The target is a fucolectin-4-like protein from Acropora.

Target sequence: MRAAIFGAPRHDIKGNIALYKPTDQVSLFRTSYSSNAVDGGRQTNYEMCAHTYIEKNAWWRVDLGRVEDVAEVHILSRNAFASQMDGAEIRVGDSTANGGANNYLCANNISLAADQEGTFLCKPTASGRYVYIRNPGNSKVAVVCEVQVYSSYLSSEFSFSVYNNNIIGKGPK

Starting minibinder sequence: MKKLILKILKKPNKDNVSIDKGITLESLIKMIEKDPDAEFVVEDAFPSKDKKSVLIEIDIKFPSRKKPIQVAVTVDAKDLE

A model of the two together, with the target as the first chain:
């Protein structure tokens, strides 16, 4: 009877900590603003996504506003030509130098189909203020349509463990 | 456009070609060479900021396939003349 034994981080408890947070990207292509990736919108044509010019080691980032213990990052891909992001990586850390290139590597070799939301776990969880989506290479674009970030920390409002045993949650008891 | 795309595919640079999931560069080249009726449709073009290169998004339609194969290539702008 250890209801709290899996006090694992839950995005539905704390919610997406990237939503409406300040963003940046290495360059702005047309009206594909970096903030498009954190506005809660789910349109996946490139105009409604964050999109850079062709760049060396193209990147996009969100500033979480404080150091967080990042557990999960979700990426919604563009509705066409999504393989342009193949080989992308997720970096988490406190540096904004060099497009976050030396921050902790949370995930790499990312590959998403068109219109796919992928979930990437930081194992172990990664401490950082910034989450970068990077596309390493000499002639790459960074294109992301929505990015969500979830912390490993439990929300003060509601603590919930994974419910495969469904013991009525911890809260009401 | 076919000639240019084949030239690019046959001297691969990791950064200047991206191809639909599940299709290798070698198989794409063979498919193009086997099918003279393949249609190359430019869906969009994204110039670099300095306009010296262009990222071209291409649907390659094969008569034998229901869906086109999506290929993006980055070329020197001068090679489009």
């Amino acid at each position: 009877m250890r209801a709290a034994i899996f006090g694992a981080p839950r995005h539905d408890i704390k919610g997406n900590i990237a939503l409406y947070k300040p963003t940046d990207q290495v360059s702005l292509f047309r009206t594909s603003y970096s903030s498009n990736a954190v506005d809660g919108g789910r349109q996946t044509n490139y105009e409604m996504c964050a999109h850079t010019y062709i760049e060396k080691n193209a990147w996009w980032r969100v500033d979480l506003g404080r150091v967080e213990d990042v557990a999960e990052v979700h990426i919604l891909s563009r509705n066409a030509f999504a393989s342009q992001m193949d080989g992308a990586e997720i970096r988490v850390g406190d540096s904004t130098a060099n497009g976050g290139a030396n921050n902790y590597l949370c995930a790499n070799n990312i590959s998403l189909a068109a219109d796919q939301e992928g979930t990437f776990l930081c194992k172990p969880t990664a401490s950082g203020r910034y989450v970068y989506i990077r596309n390493p290479g000499n002639s790459k674009v960074a294109v992301v349509c929505e990015v969500q970030v979830y912390s490993s920390y439990l929300s003060s409002e509601f603590s919930f463990s994974v419910y495969n045993n469904n013991i009525i949650g911890k809260g009401p008891k | 456009m076919k000639k240019l795309i084949l030239k690019i595919l046959k001297k691969p640079n990791k950064d200047n070609v991206s191809i639909d999931k599940g299709i290798t560069l070698e198989s794409l080249i063979k498919m193009i060479e086997k099918d003279p009726d393949a249609e190359f449709v430019v869906e969009d073009a994204f110039p670099s900021k300095d306009k010296k290169s262009v990222l071209i998004e291409i649907d390659i339609k094969f008569p034998s396939r229901k869906k086109p194969i999506q290929v993006a290539v980055t070329v020197d702008a001068k090679d489009l003349e």

Every structure here, and every gain, loss or tie in binding, is a computational estimate rather than a measurement.

## S18V+D20E+A45V

In the starting design, binder Ser18 on strand 1 hydrogen-bonds to target Ser83 and rests against Gln84. Binder Asp20 and Ala45 only graze target Ser83 and Arg30, respectively. The variant's predicted binding falls far short of the starting design's, which remains the current lead.

Val18 keeps only a contact with Ser83, and the other new side chains stay peripheral. The binder also loses Ile19's backbone hydrogen bond to Ser83. Strand 1 may sit less well, though no single substitution can be blamed.

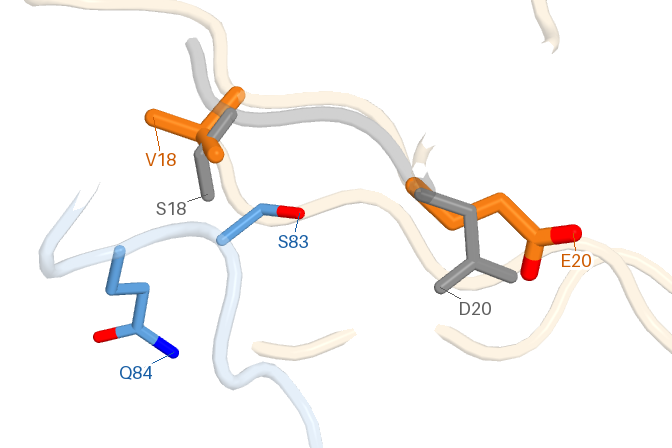
S18V and D20E near target Ser83 and Gln84, with old side chains gray, new ones orange and target residues blue. Each close-up shows one of several predicted models, with close polar atoms joined by dashes; the text counts only contacts that most of the models share.

## S48V

Binder Ser48 lies in a loop against target Ile54. The S48V mutant should bind much less avidly than the current lead.

Val48 still meets Ile54, so the contacts do not explain the drop. A branched side chain may suit the loop's shape poorly.

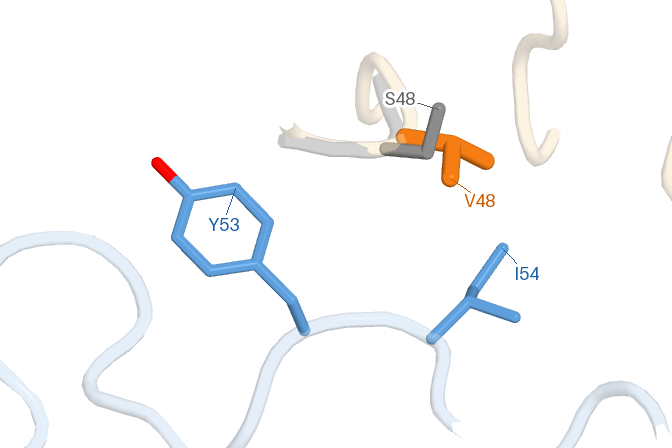
S48V beside target Tyr53 and Ile54.

## D15N+S18V+E43R

Binder Asp15 touches target Gly137, Asn138 and Lys140, hydrogen-bonding to the Asn138 backbone. Binder Ser18 bonds to target Ser83, and Glu43 leans on target Phe81. The takeaway is that predicted binding deteriorates.

Asn15 makes no lasting contact, Val18 lacks serine's hydrogen bond, and Arg43 still reaches Phe81. Binder Lys21 gains a salt bridge to target Asp86 and a hydrogen bond to Ser83, apparently too little to compensate.

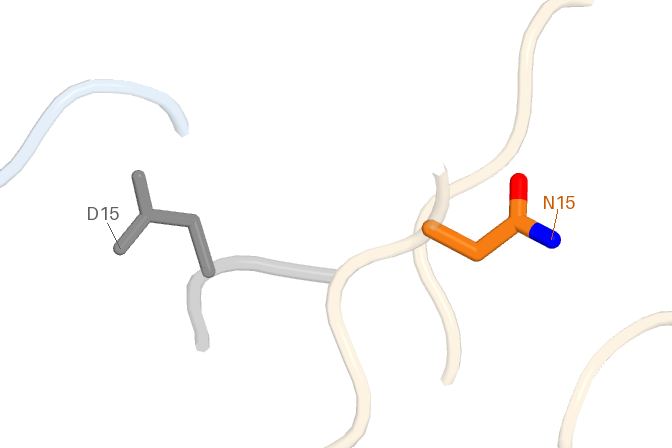
D15N, with the old binder laid onto the new pose and no target residue near enough to draw.

## S18Q+A45S+V71I

Binder Ser18 contacts target Ser83 and Gln84, while Ala45 and Val71 just brush target Arg30 and Phe81, respectively. In the model, this variant's binding greatly underperforms the current lead's.

Gln18 reaches the same residues without the hydrogen bond to Ser83, and Ser45 and Ile71 remain marginal. Glutamine may fit poorly here, but such small contact changes leave the size of the loss unexplained.

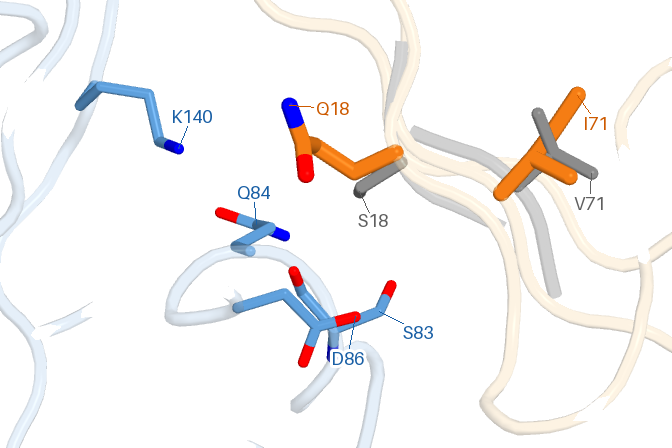
S18Q and V71I with target Ser83, Gln84, Asp86 and Lys140.

## F46P

Binder Phe46, on strand 2, nestles against target Phe29, Tyr46 and His51. The F46P mutant is expected to bind far less avidly than the current lead.

Pro46 touches Phe29, His51 and Tyr53, and binder Ile19 loses its backbone bond to target Ser83. Proline probably offers too little surface for this aromatic patch and may distort the strand.

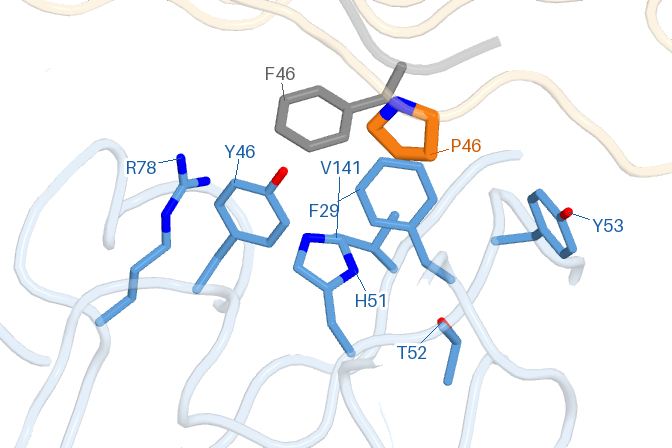
F46P among target residues including Phe29, Tyr46, His51 and Tyr53.

## Q70H

Binder Gln70, on strand 4, lies against target Ala80 and Phe81 and hydrogen-bonds to the Phe81 backbone. For Q70H, computed binding deteriorates sharply.

His70 keeps only the contact with Phe81. Its shorter, stiffer side chain likely cannot place a hydrogen-bonding group where glutamine's amide sits.

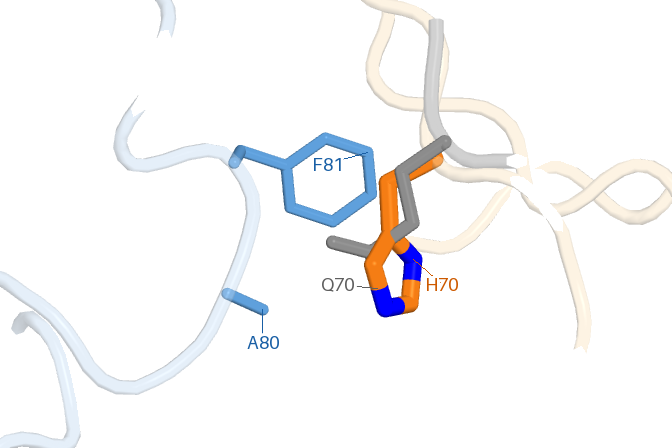
Q70H beside target Ala80 and Phe81.

## E57Y

Binder Glu57, on strand 3, forms a salt bridge with target Arg78, hydrogen-bonds to Gln84 and touches Phe81. The E57Y variant's predicted binding trails the current lead's by a wide margin.

Tyr57 hydrogen-bonds to target His51, Arg78 and Gln84 and still touches Phe81, but the salt bridge is gone. Neutral contacts seem a poor replacement for a well-placed negative charge beside Arg78.

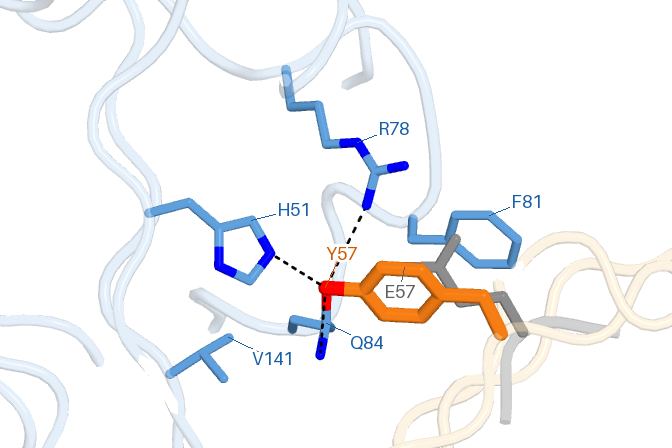
E57Y with target His51, Arg78, Phe81 and Gln84.

## F46W

Binder Phe46 sits against the rings of target Phe29, Tyr46 and His51. The F46W mutant should bind more avidly than the current lead, and takes its place.

Trp46 retains Phe29 and His51 and trades target Tyr46 for Tyr53. Pro46 reached those same partners, so the benefit probably comes from how fully the broad indole ring covers them.

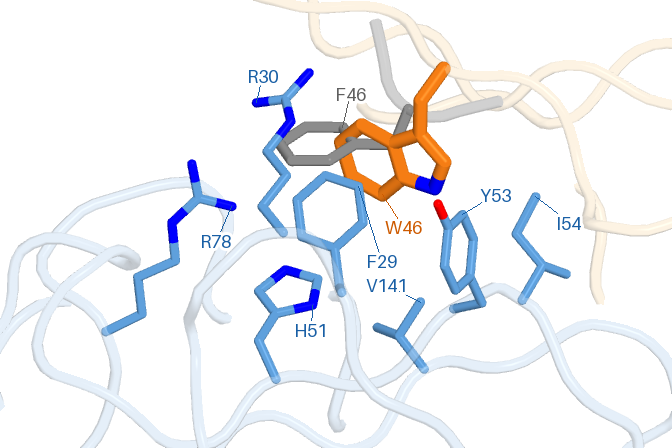
F46W among target residues including Phe29, His51, Tyr53 and Ile54.

## K2R

Binder Lys2, in helix 1, has no persistent contact with the target. The upshot for K2R is that predicted binding holds about steady, and the substitution is not kept.

Arg2 also stays off the interface and preserves the charge, which likely explains the tie. Binder Trp46 additionally touches target Ile54 and Val141 in this model, with no evident benefit.

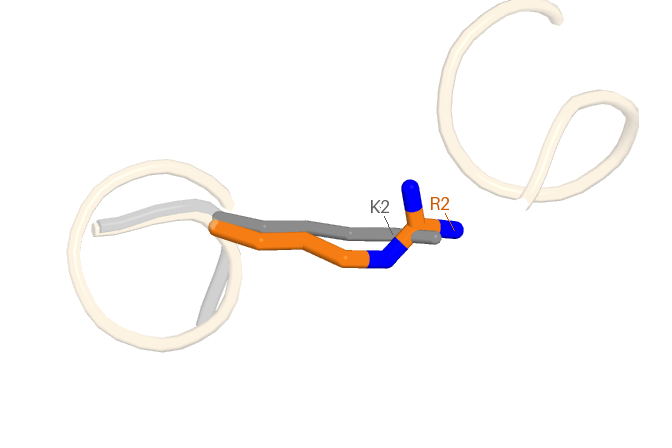
K2R, with no target residue close enough to draw.

## D15E+K21H+E57M

Binder Asp15 runs along the target loop from Gly137 to Lys140, and Lys21 hydrogen-bonds to the target Ser111 backbone. Binder Glu57 pairs with target Arg78 and Gln84. This variant's modelled binding is far below the current lead's.

Glu15 holds only Asn138, while His21 bonds to target Asp86 and Ser111. Met57 keeps only Phe81. Losing the Arg78 salt bridge is a plausible cause, as with E57Y, though it is not isolated here.

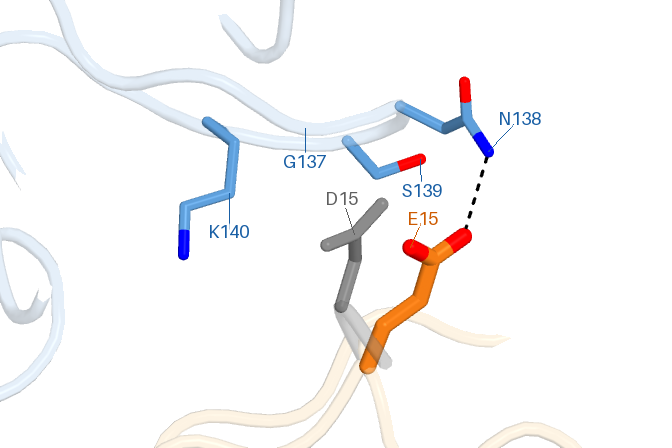
D15E beside target Gly137, Asn138, Ser139 and Lys140.

## P47W+E57D+Q70Y

Binder Pro47 skims target Tyr53, Glu57 pairs with target Arg78, and Gln70 bonds to the target Phe81 backbone. The mutant is predicted to bind much less avidly than the current lead.

Its placement on the target is too uncertain to read contacts from. Aspartate keeps the charge but may be too short to reach Arg78, and either new aromatic ring could also disturb the fit.

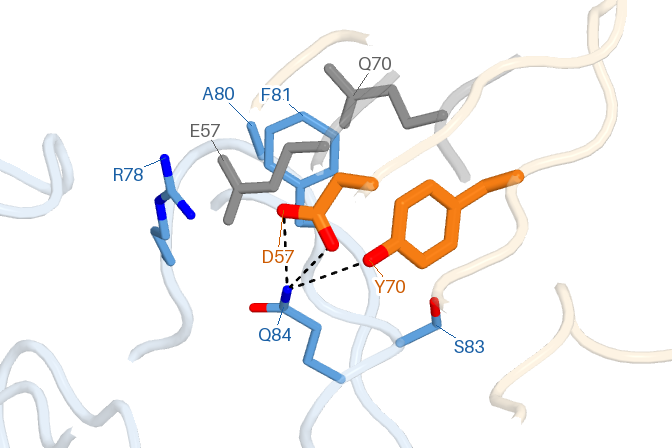
E57D and Q70Y with target Arg78, Ala80, Phe81 and Gln84.

## D15L+S18D+K21M

Binder Asp15 hydrogen-bonds to the backbone of target Asn138 and Ser139, and Lys21 to that of Ser111. Binder Ser18 rests against target Ser83 and Gln84, without a hydrogen bond in the current lead. Here predicted binding improves, and the variant becomes the current lead, retaining Trp46.

Asp18 keeps serine's neighbors and adds a salt bridge to target Lys140. Leu15 only grazes Ser139, Met21 has no stable contact, and binder Ile19 loses its bond to Ser83. Binder Trp46 gains target Ile54 and Val141, and Ser48 meets Ile54. The new charge pair may outweigh the lost hydrogen bonds, but the credit belongs to the substitutions as a group.

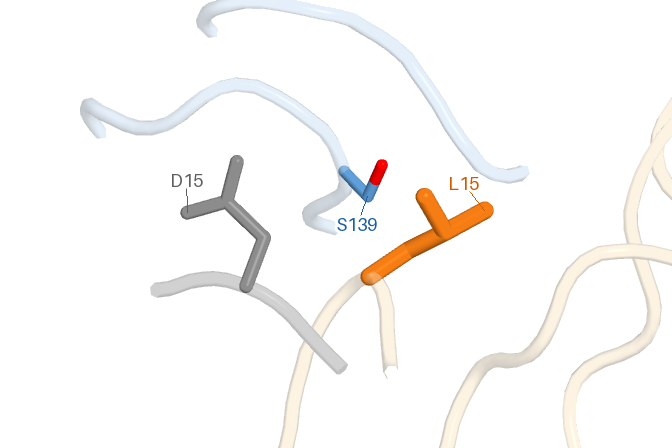
D15L near target Ser139, with the old binder laid onto the new pose.

## L15D+D18R+E57M

Binder Leu15 lightly touches target Ser139, while Asp18 and Glu57 form salt bridges with target Lys140 and Arg78, respectively. The variant's computed binding badly underperforms the current lead's.

No reliable pose emerges. Both acidic partners are removed, and Arg18 could put a positive charge near Lys140, so poor charge matching is a reasonable guess.

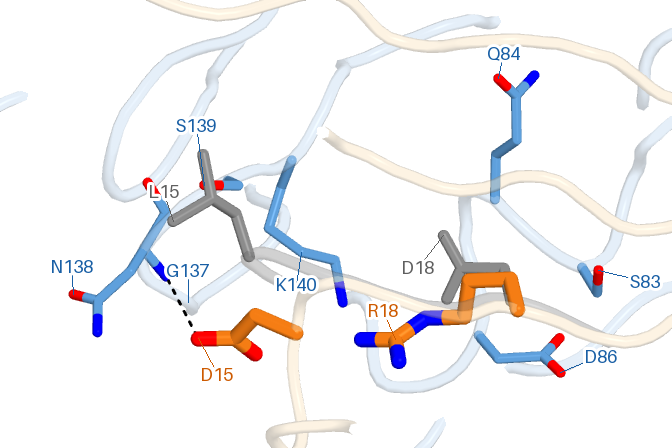
D18R and L15D with target residues including Ser83, Gln84, Ser139 and Lys140.

## D18V+E57F+I58L

Binder Asp18 pairs with target Lys140 and Glu57 with target Arg78, while binder Ile58 is at the fringe of target Phe81. This mutant should bind far less avidly than the current lead.

The model cannot settle on a binding position. Valine and phenylalanine can form neither salt bridge, which probably matters more than the conservative change at position 58.

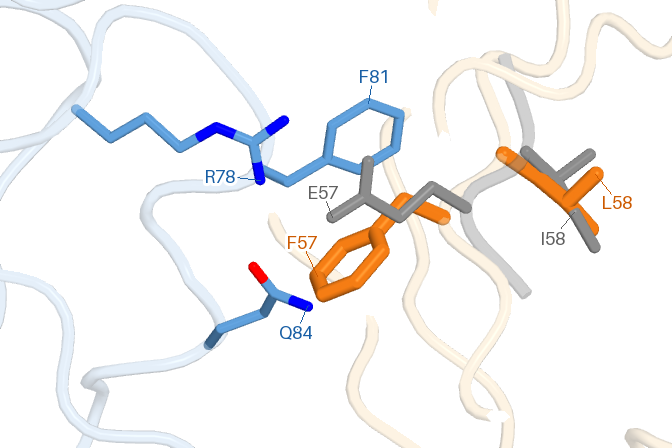
E57F and I58L near target Arg78, Phe81 and Gln84, with the variant laid onto the earlier design's pose.

## L15D+D18S+W46F

Binder Leu15 brushes target Ser139, Asp18 pairs with target Lys140, and Trp46 spans target Phe29, His51, Tyr53, Ile54 and Val141. With these positions returned to their starting residues, predicted binding deteriorates steeply.

Asp15 regains its target loop and binder Ile19 its bond to target Ser83. However, Ser18 has no salt bridge, and Phe46 misses Tyr53, Ile54 and Val141. The restored contacts appear to be worth less than those given up.

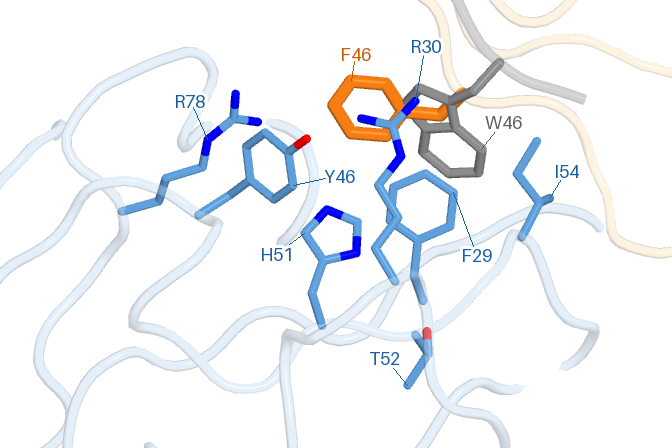
W46F among target residues including Phe29, Tyr46, His51 and Ile54.

## D18Q+K49V+Q70Y

Binder Asp18 pairs with target Lys140, loop residue Lys49 lies against target Tyr53, and Gln70 bonds to the target Phe81 backbone. The variant's predicted binding is far weaker than the current lead's.

Its pose is too doubtful to assign contacts. Losing the charge at 18 and the amide at 70 could each contribute, and the effect of Val49 cannot be separated out.

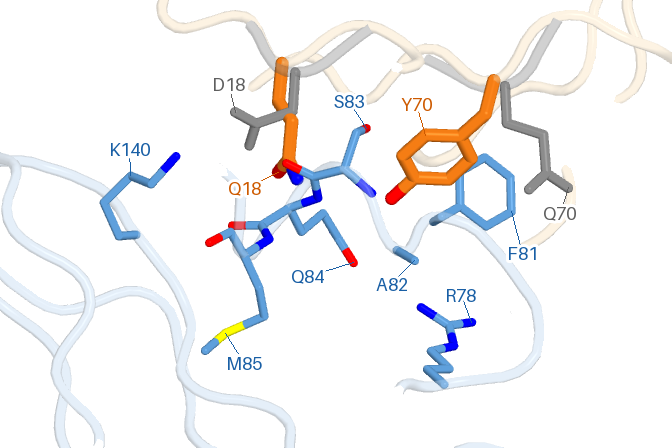
D18Q and Q70Y near target Phe81, Ser83, Gln84 and Lys140, with the variant laid onto the earlier design's pose.

## The final design

The best design carries D15L+S18D+K21M+F46W. It is predicted to bind far better than the starting design, with a confidently modelled interface.

Final sequence: MKKLILKILKKPNKLNVDIDMGITLESLIKMIEKDPDAEFVVEDAWPSKDKKSVLIEIDIKFPSRKKPIQVAVTVDAKDLE

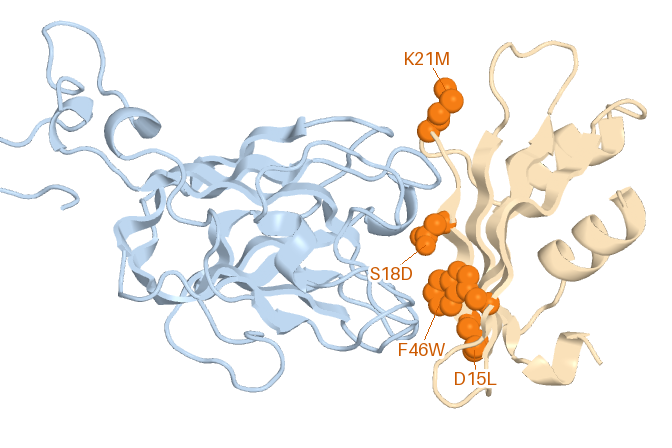
The whole final complex, with the target pale blue, the binder pale orange and side chains that differ from the start as orange spheres.

## What the target wants

The predictions favor a large aromatic at binder position 46, with tryptophan the best of those tried, covering target Phe29, His51, Tyr53, Ile54 and Val141. They also favor acidic side chains facing the target's basic ones: Glu57 at Arg78 and, on evidence from combined substitutions only, Asp18 at Lys140. Binder Asp44 pairs with target Arg30 in the final model but is untested.

Position 70 appears to need glutamine's amide for the target Phe81 backbone, and position 48 does better with serine than valine beside target Ile54. The starting hydrogen bonds from positions 15 and 21 seem dispensable, at least alongside Asp18.

The predictions argue against proline at 46, histidine at 70, and tyrosine at 57 despite its extra hydrogen bonds. Every other replacement of Glu57, Gln70 or Asp18 also fares poorly, though always in combination with other substitutions.